The target is alpha-ribazole phosphatase from Bacillota.

Target sequence: MRSKICLIRHGITEGNKHRLYYGHADIPLAEEGIASLKGLVERGIYPDGSNADFYTTGLRRTEQTMEIIYGKREHEILPQLKEMNFGDYEMKSHGELKVLDHYQTWKADKLGTLSPPNGESLQAFYKRIVRGFDDFEKKHMLKVLSMRHKSEEALSIIVCHGGTISAILESIYPKIKDNFYRWIPDPGHGYILYMEDEDVLGVEKF

Starting nanobody, numbered sequentially along the chain: DVQLVESGGGLVQPGGSLRLSCAASESISRIRSLAWYRQGPGEQRELVAVISSSGITSYADSVKGRFTISRDNAKNMVYLLMSNLRPEDTAVYYCNRWFYDPWGQGTQVTVSS

In silico complex, binder last:
């Protein structure tokens, strides 16, 4: 049975504008981010949500993004899909952190095993996201089954984060020693996964 | 979590071949990506090979052209065929889901003349 999963990165925040680390910090969209999302809606880039299931991570920026794109809608919270936890680096810039030995050691870690103090490592982040996406897929497959007698395909729409989307796509299209950032979309943009049962047949950037 | 048990290691001469096996306690057909890792003496554990559910493979540069990962969903098995082995391939080899911490005892491969 064919279906779709749409992954949308939240809009621009003040953290993006000021080049701050943030993941679990619950900051809202910037005014520029709100305006940019409305422009993307007017351009018609987003899939029709009339019969979709909706998900956010529960962080304010994902809630705001979903509401701007699709209006107020009943949705489920997927907290396992939150962005990487940067711990003590949250809401700090590279310039503020660059003088710290532990930050320089963390930045140099090519294996992704080290974490920011009170945060999570890249490997731990990937594990959390893969588990969270696996759990979500069980819910998506229940929706697919419930629509087996209908002409429409099931669609799940997840508003989440750049790191989250990257981790999901790396789990589907693995490439050892690749750049973590190769899948990160621009704010407000994302990917559509084309599904056949539990298999990903393809991916389309939008 | 799926239990994964490694086997097939041993002592082999340089240039030799081994096939490692990884038996899963449950169906692997729904597991998106499966991987082999290794940890040499005094070294950090490294990712060696990965295979997706759709058959996409990726290899560390150190083993490209010599190692082949495969999966048999019907038998719940993951394999690592290692050929043209070198002393630097000496390590304990682990199988796990990609992005999961390796666990279990692994299987020792020793390449020595």
């Amino acid at each position: 049975m064919r279906s779709k999963i749409c992954l949308i990165r939240h809009g621009i925040t003040e953290g993006n504008k000021h080049r701050l680390y943030y993941g679990h910090a619950d900051i809202p969209l910037a005014e520029e981010g709100i305006a940019s999302l409305k422009g993307l809606v007017e351009r018609g880039i987003y899939p029709d949500g009339s019969n979709a299931d909706f998900y956010t991570t529960g962080l304010r920026r994902t809630e705001q993004t979903m509401e701007i794109i699709y209006g107020k809608r009943e949705h489920e919270i997927l907290p396992q899909l939150k962005e990487m936890n940067f711990g003590d680096y949250e809401m700090k810039s590279h310039g503020e952190l660059k003088v710290l030995d532990h930050y320089q050691t963390w930045k140099a870690d090519k294996l992704g095993t080290l974490s920011p103090p009170n945060g999570e490592s890249l490997q731990a982040f990937y594990k959390r996201i893969v588990r969270g996406f696996d759990d979500f897929e069980k819910k998506h497959m229940l929706k697919v089954l419930s629509m087996r007698h209908k002409s429409e395909e099931a669609l799940s729409i997840i508003v989440c984060h750049g790191g989250t989307i990257s981790a999901i796509l790396e789990s589907i299209y693995p490439k050892i020693k690749d750049n973590f950032y190769r899948w990160i979309p621009d704010p407000g943009h994302g990917y559509i996964l084309y599904m056949e049962d539990e298999d990903v047949l393809g991916v389309e950037k939008f | 979590d799926v239990q994964l048990v490694e086997s097939g290691g041993g002592l082999v001469q340089p240039g030799g071949s081994l096939r490692l096996s990884c038996a899963a306690s449950e169906s692997i057909s729904r597991i998106r990506s499966l991987a082999w890792y290794r940890q040499g003496p005094g070294e950090q554990r490294e990712l060696v090979a990965v295979i997706s559910s759709s058959g996409i493979t990726s290899y560390a540069d150190s083993v490209k052209g010599r190692f082949t990962i495969s999966r048999d969903n019907a038998k719940n098995m993951v394999y690592l065929l290692m050929s043209n082995l070198r002393p630097e391939d000496t390590a304990v080899y682990y199988c796990n889901r990609w992005f999961y911490d390796p666990w279990g005892q692994g299987t020792q491969v020793t390449v020595s003349s």

All structures and outcomes here are a model's predictions rather than measurements, and real binding may differ.

## Mutant 1: Ser33Ile and Ile56Leu

The binder's Ser33 (CDR1) hydrogen-bonds to the backbone of target Ser171, and its Ile56 (CDR2) rests on target Tyr173. Predicted affinity increases, making this mutant the incumbent.

Ile33 packs against the target's Ser171 and Pro174, while Leu56 keeps the Tyr173 contact. Nonpolar cover for the proline plausibly explains the gain, which comes despite lost salt bridges from binder Asp1 and Arg97.

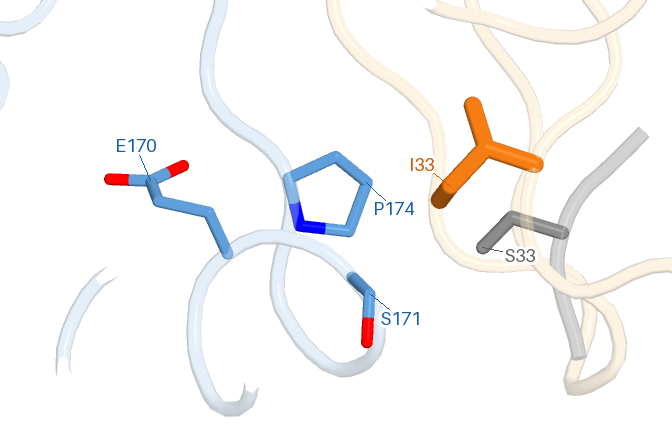
Ser33Ile beside Glu170, Ser171 and Pro174, with the old side chain gray, the new one orange and target residues blue. Dashes in these pictures mark polar contacts in a single prediction; the discussion ignores those that don't recur across predictions.

## Mutant 2: Tyr59Arg and Tyr100Phe

Tyr59 (CDR2) only grazes target Ile176, and Tyr100 (CDR3) lies against target Lys127. Predicted affinity holds about level, so the incumbent stays.

Both replacements make the same contacts as before, suggesting that position 100 can do without its hydroxyl.

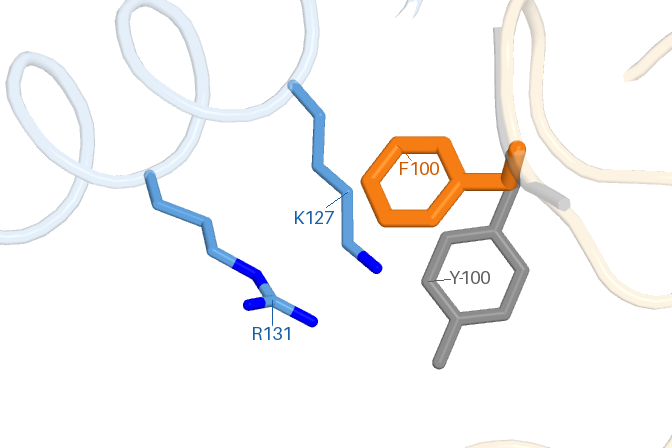
Tyr100Phe with target Lys127 and Arg131.

## Mutant 3: Arg30Gln and Trp98Tyr

Arg30 (CDR1) forms a salt bridge with target Glu198, and Trp98 (CDR3) sits on target Pro174. The pair increases predicted affinity and is carried forward.

Gln30 has no lasting contact. Tyr98 lies against target Tyr126, and the binder's Phe99 now also reaches target Leu122. The smaller ring may let CDR3 settle against that helix, though either swap could be responsible.

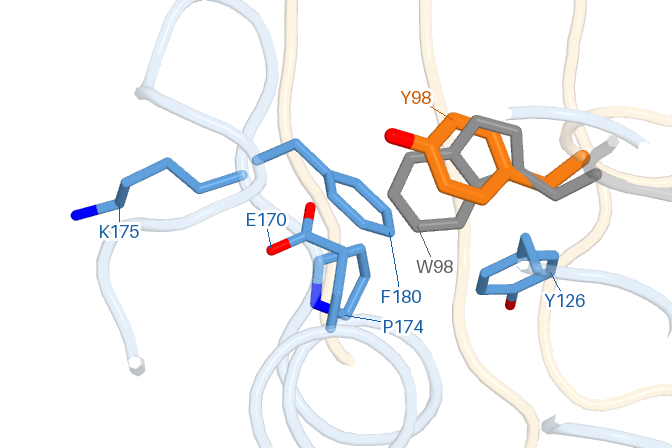
Trp98Tyr among target Tyr126, Glu170, Pro174, Lys175 and Phe180.

## Mutant 4: Leu56His and Asp101Leu

Leu56 contacts target Tyr173, while Asp101 (CDR3) just brushes target Gln123 and Lys127. Here predicted affinity decreases, and neither swap is kept.

His56 still meets Tyr173, Leu101 skims target Thr113 and Gln123, and binder Tyr98 gains a hydrogen bond to target Glu170. These contacts don't explain the drop, though removing a negative charge near Lys127 might contribute.

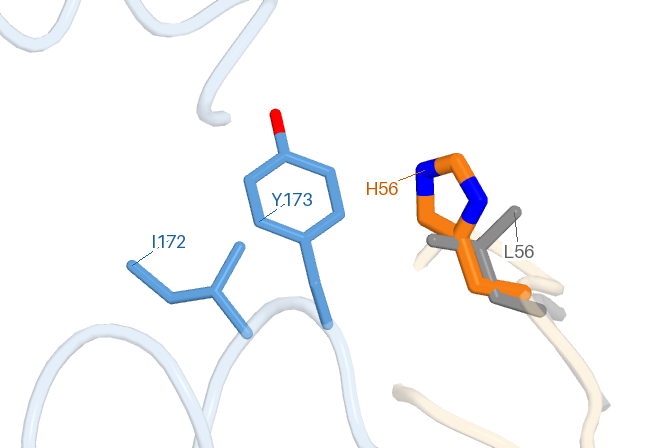
Leu56His next to target Ile172 and Tyr173.

## Mutant 5: Ile33Tyr and Tyr100Ala

Ile33 covers the target's Ser171 and Pro174, and Tyr100 leans on its Lys127. A large decrease in predicted affinity rules the pair out.

The model cannot place this binder reliably. Tyrosine may be too bulky at 33, and alanine gives up the ring at 100.

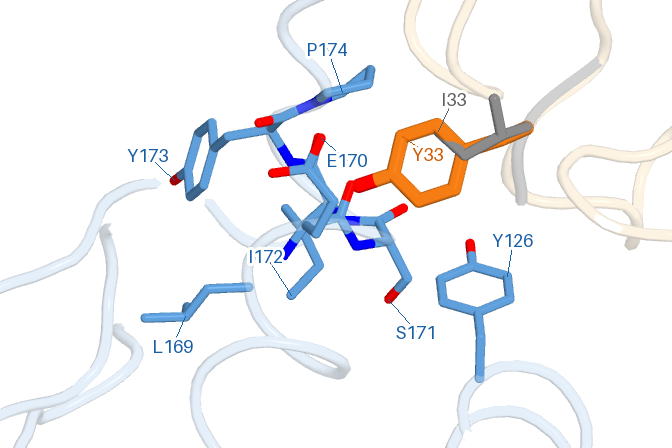
Ile33Tyr, laid onto the incumbent's pose, near target Tyr126 and Leu169 through Pro174.

## Mutant 6: Ser58Ala and Tyr100Ser

Ser58 (CDR2) touches target Lys175 and hydrogen-bonds to the backbone of target Ile176, while Tyr100 contacts target Lys127. Predicted affinity decreases sharply, leaving the incumbent in place.

Ala58 cannot make that hydrogen bond, and Ser100 hardly reaches the target. Binder Ser52 also loses target Pro174, and binder Phe99 loses target Phe180, so both loops appear to loosen.

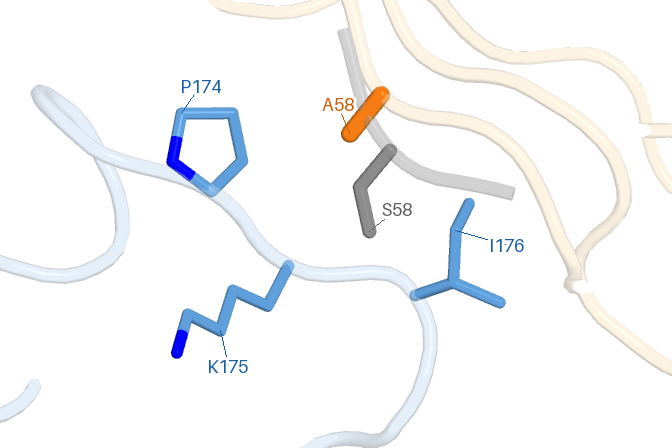
Ser58Ala beside target Pro174, Lys175 and Ile176.

## Mutant 7: Ser58Asn and Tyr100Trp

The same two residues change, Ser58 on the target's Lys175 and Ile176, and Tyr100 on its Lys127. Predicted affinity is essentially unchanged, and the incumbent remains.

Asn58 keeps the Lys175 contact and hydrogen-bonds to the backbone of target Pro174 instead. Trp100 spreads over target Tyr126, Lys127, Val130 and Arg131. Set against mutant 6, this suggests that a hydrogen-bonding side chain at 58, a ring at 100, or both are needed.

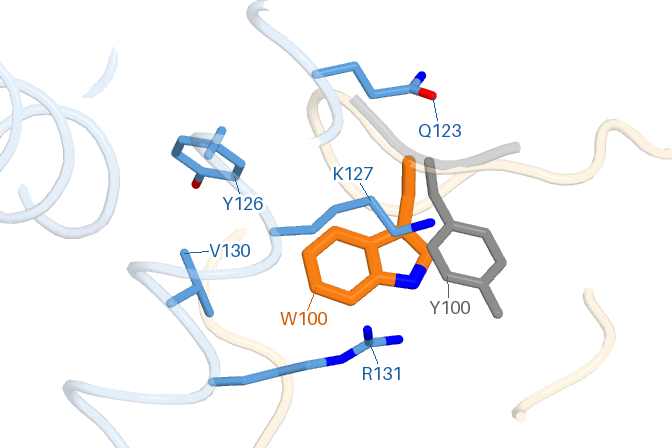
Tyr100Trp with target Gln123, Tyr126, Lys127, Val130 and Arg131.

## Mutant 8: Ser58Met and Phe99Ser

Ser58 holds the target backbone at Ile176. Phe99 (CDR3) nestles among target Leu122, Gln123, Tyr126 and Phe180, and its backbone hydrogen-bonds to Gln123. The swaps bring a steep decrease in predicted affinity and are dropped.

No dependable binding mode emerges. Methionine lacks serine's hydroxyl, and Ser99 probably leaves a largely hydrophobic pocket empty.

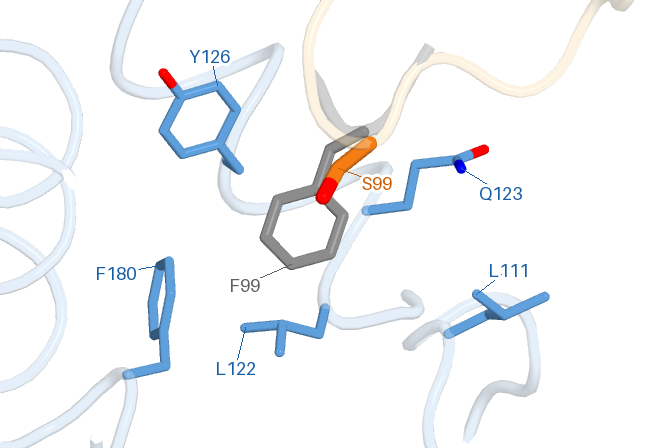
Phe99Ser, laid onto the incumbent's pose, with target Leu111, Leu122, Gln123, Tyr126 and Phe180.

## Mutant 9: Arg32Asn and Tyr59Trp

Arg32 (CDR1) lies along target Val130, Phe133 and Ser171 and forms salt bridges with target Asp134 and Glu137. Tyr59 sits at the fringe, by target Ile176. Predicted affinity decreases greatly, so the incumbent stands.

The binder's placement becomes uncertain. Losing Arg32 is the likelier cause, since asparagine has neither its reach nor its charge, but Trp59 may share the blame.

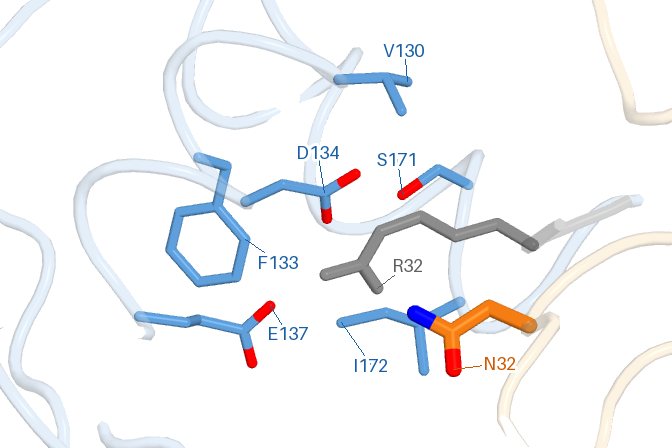
Arg32Asn with target Val130, Phe133, Asp134, Glu137, Ser171 and Ile172.

## Mutant 10: Tyr98Phe and Phe99Trp

Tyr98 rests on target Tyr126, and Phe99 fills the neighboring pocket. This pair decreases predicted affinity by a wide margin and is discarded.

Phe98 makes no consistent contact. Trp99 touches target Leu111, Gln123 and Tyr126, but not Leu122 or Phe180, and the backbone hydrogen bond is gone. The indole may be too large to seat properly.

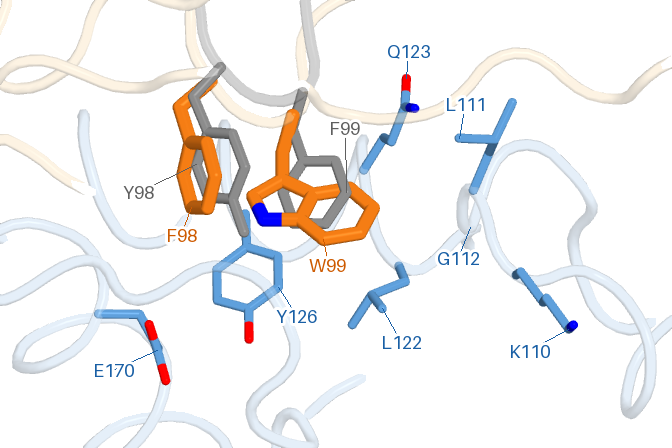
Tyr98Phe and Phe99Trp with target Lys110, Leu111, Gly112, Leu122, Gln123, Tyr126 and Glu170.

## Mutant 11: Leu56Ile and Phe99Leu

Leu56 lies on target Tyr173, and Phe99 contacts target Leu122, Gln123, Tyr126 and Phe180. Predicted affinity increases, and this becomes the new incumbent.

Ile56, the starting residue, keeps Tyr173. Leu99 retains Gln123, Tyr126 and Phe180 without the Leu122 contact or the backbone hydrogen bond. The contacts alone don't account for the gain, but leucine may fit the pocket more comfortably.

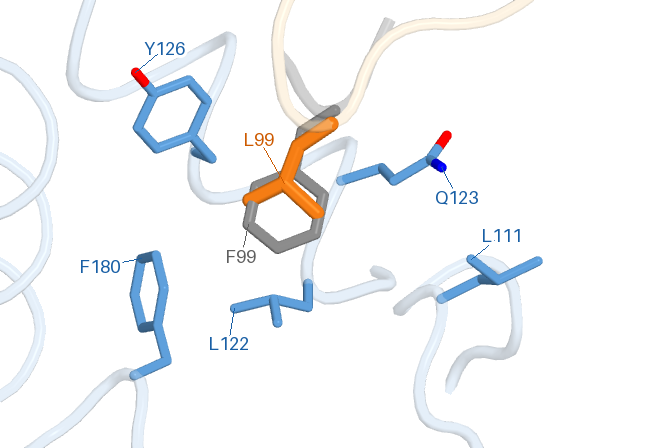
Phe99Leu among target Leu111, Leu122, Gln123, Tyr126 and Phe180.

## Mutant 12: Tyr59Asn and Tyr98Trp

Tyr59 makes glancing contact with target Ile176, and Tyr98 packs against target Tyr126. The result is a large decrease in predicted affinity, and both tyrosines stay.

The new residues meet the same partners, but binder Leu99 loses target Phe180 and binder Arg32 loses target Ser171. Tryptophan's bulk may shift its neighbors, which would fit mutant 3, although Asn59 could also matter.

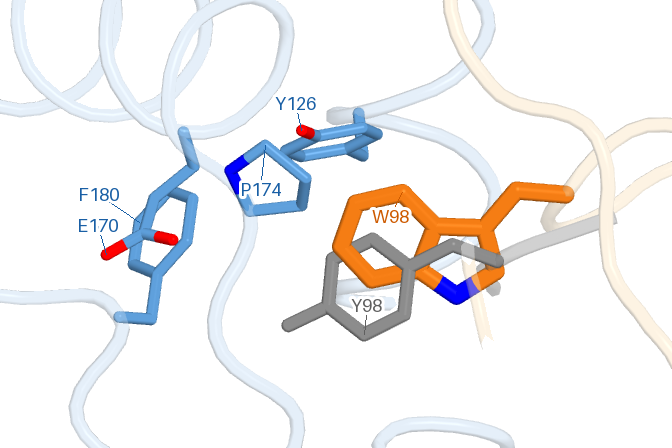
Tyr98Trp near target Tyr126, Glu170, Pro174 and Phe180.

## Mutant 13: Ile56Leu and Leu99Ser

Ile56 touches target Tyr173, while Leu99 sits among target Gln123, Tyr126 and Phe180. Predicted affinity decreases heavily, and the incumbent is retained.

The model finds no convincing arrangement. Earlier incumbents carried Leu56, so the small, polar Ser99 is the probable cause.

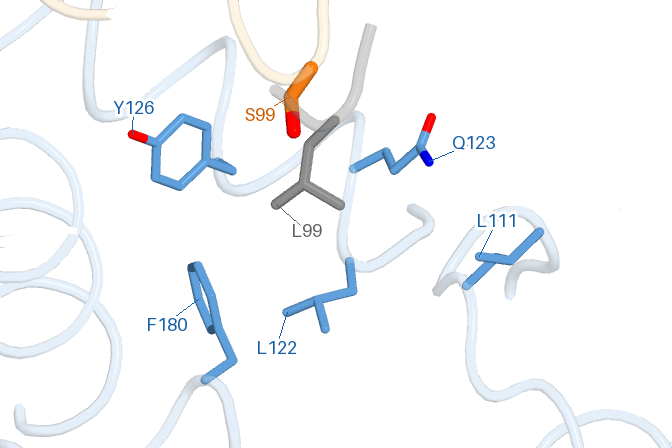
Leu99Ser with target Leu111, Leu122, Gln123, Tyr126 and Phe180.

## Mutant 14: Tyr98Ala and Leu99Thr

Tyr98 and Leu99 both press on target Tyr126, with Leu99 also reaching target Gln123 and Phe180. Changing them decreases predicted affinity drastically, so both are kept as they were.

No reliable complex is modelled. Shortening both side chains presumably removes much of CDR3's hydrophobic grip.

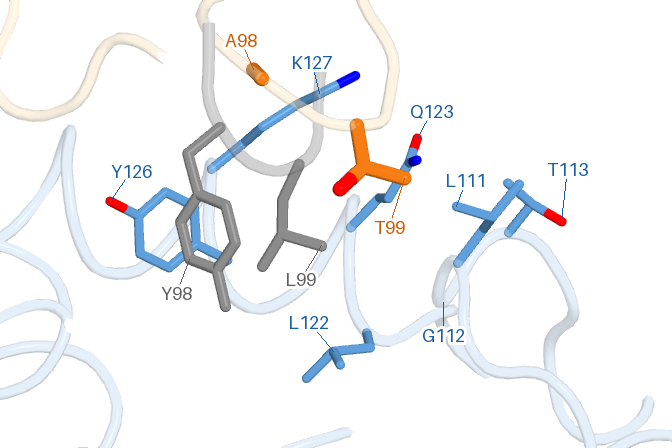
Tyr98Ala and Leu99Thr, laid onto the incumbent's pose, near target Leu111, Gly112, Thr113, Leu122, Gln123, Tyr126 and Lys127.

## Mutant 15: Ile33Ser and Leu99Gly

Ile33 contacts the target's Ser171 and Pro174, and Leu99 occupies the pocket by its Tyr126 and Phe180. Predicted affinity shows a major decrease, and the mutant is set aside.

The binder has no well-defined position. The starting design formed an interface with Ser33, so suspicion falls mainly on Gly99, which empties the pocket and adds flexibility.

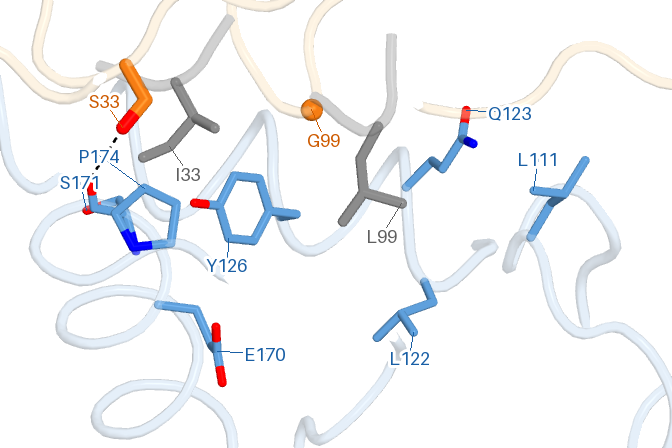
Ile33Ser and Leu99Gly with target Leu111, Leu122, Gln123, Tyr126, Glu170, Ser171 and Pro174.

## Mutant 16: Ser52Val and Asp101Glu

Ser52 (CDR2) sits against target Pro174, and Asp101 lightly touches target Thr113, Gln123 and Lys127. Predicted affinity decreases strongly, and neither swap survives.

Val52 still contacts Pro174, Glu101 meets Thr113, and binder Tyr98 hydrogen-bonds to target Glu170. However, binder Arg32 loses target Val130 and Ser171, and binder Ser58 loses target Lys175. Either larger side chain might be nudging the nanobody out of position.

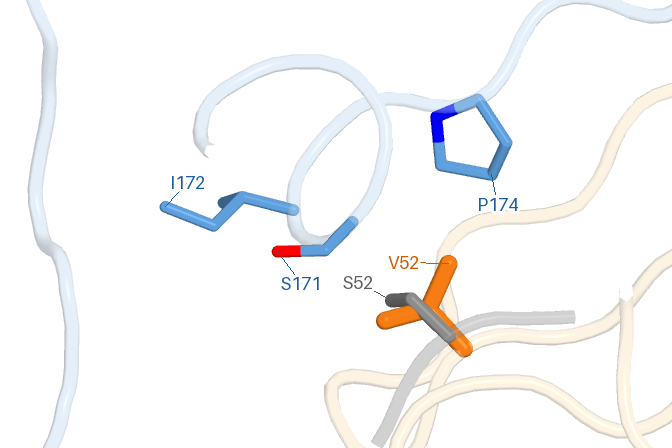
Ser52Val beside target Ser171, Ile172 and Pro174.

## What the predictions favor

Mutant 11 is the best design, with a confidently modelled interface and a large increase in predicted affinity over the start. It carries Arg30Gln, Ser33Ile, Trp98Tyr and Phe99Leu.

Final sequence: DVQLVESGGGLVQPGGSLRLSCAASESISQIRILAWYRQGPGEQRELVAVISSSGITSYADSVKGRFTISRDNAKNMVYLLMSNLRPEDTAVYYCNRYLYDPWGQGTQVTVSS

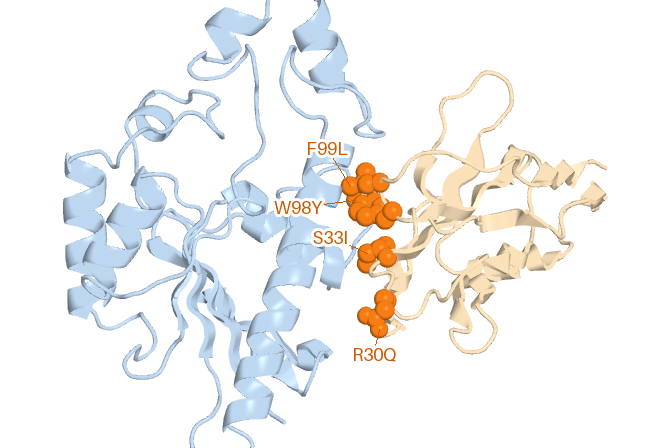
The final complex, with the target pale blue, the binder pale orange and side chains that differ from the start as orange spheres.

Because the swaps came in pairs, preferences at single positions are inferences. In CDR3, the predictions favor Tyr98 against target Tyr126, a medium-sized hydrophobe such as Leu99 in the pocket by target Tyr126 and Phe180, and an aromatic ring at 100 over target Lys127. In CDR1, they favor Arg32 reaching target Asp134 and Glu137, and Ile33 on target Pro174.

The target's loop from Tyr173 to Ile176 appears to suit nonpolar packing from binder Leu47, Val50 and Ile56, a small residue at 52, and serine or asparagine at 58 to hydrogen-bond with its backbone. The salt bridges from binder Asp1, Arg30 and Arg97 seem dispensable.

Above all, the predictions argue against small or polar residues at 99. Tryptophan at 98 or 99, tyrosine at 33, and loss of Arg32 or the ring at 100 also look risky, and both mutants that replaced Asp101 have lower predicted affinity.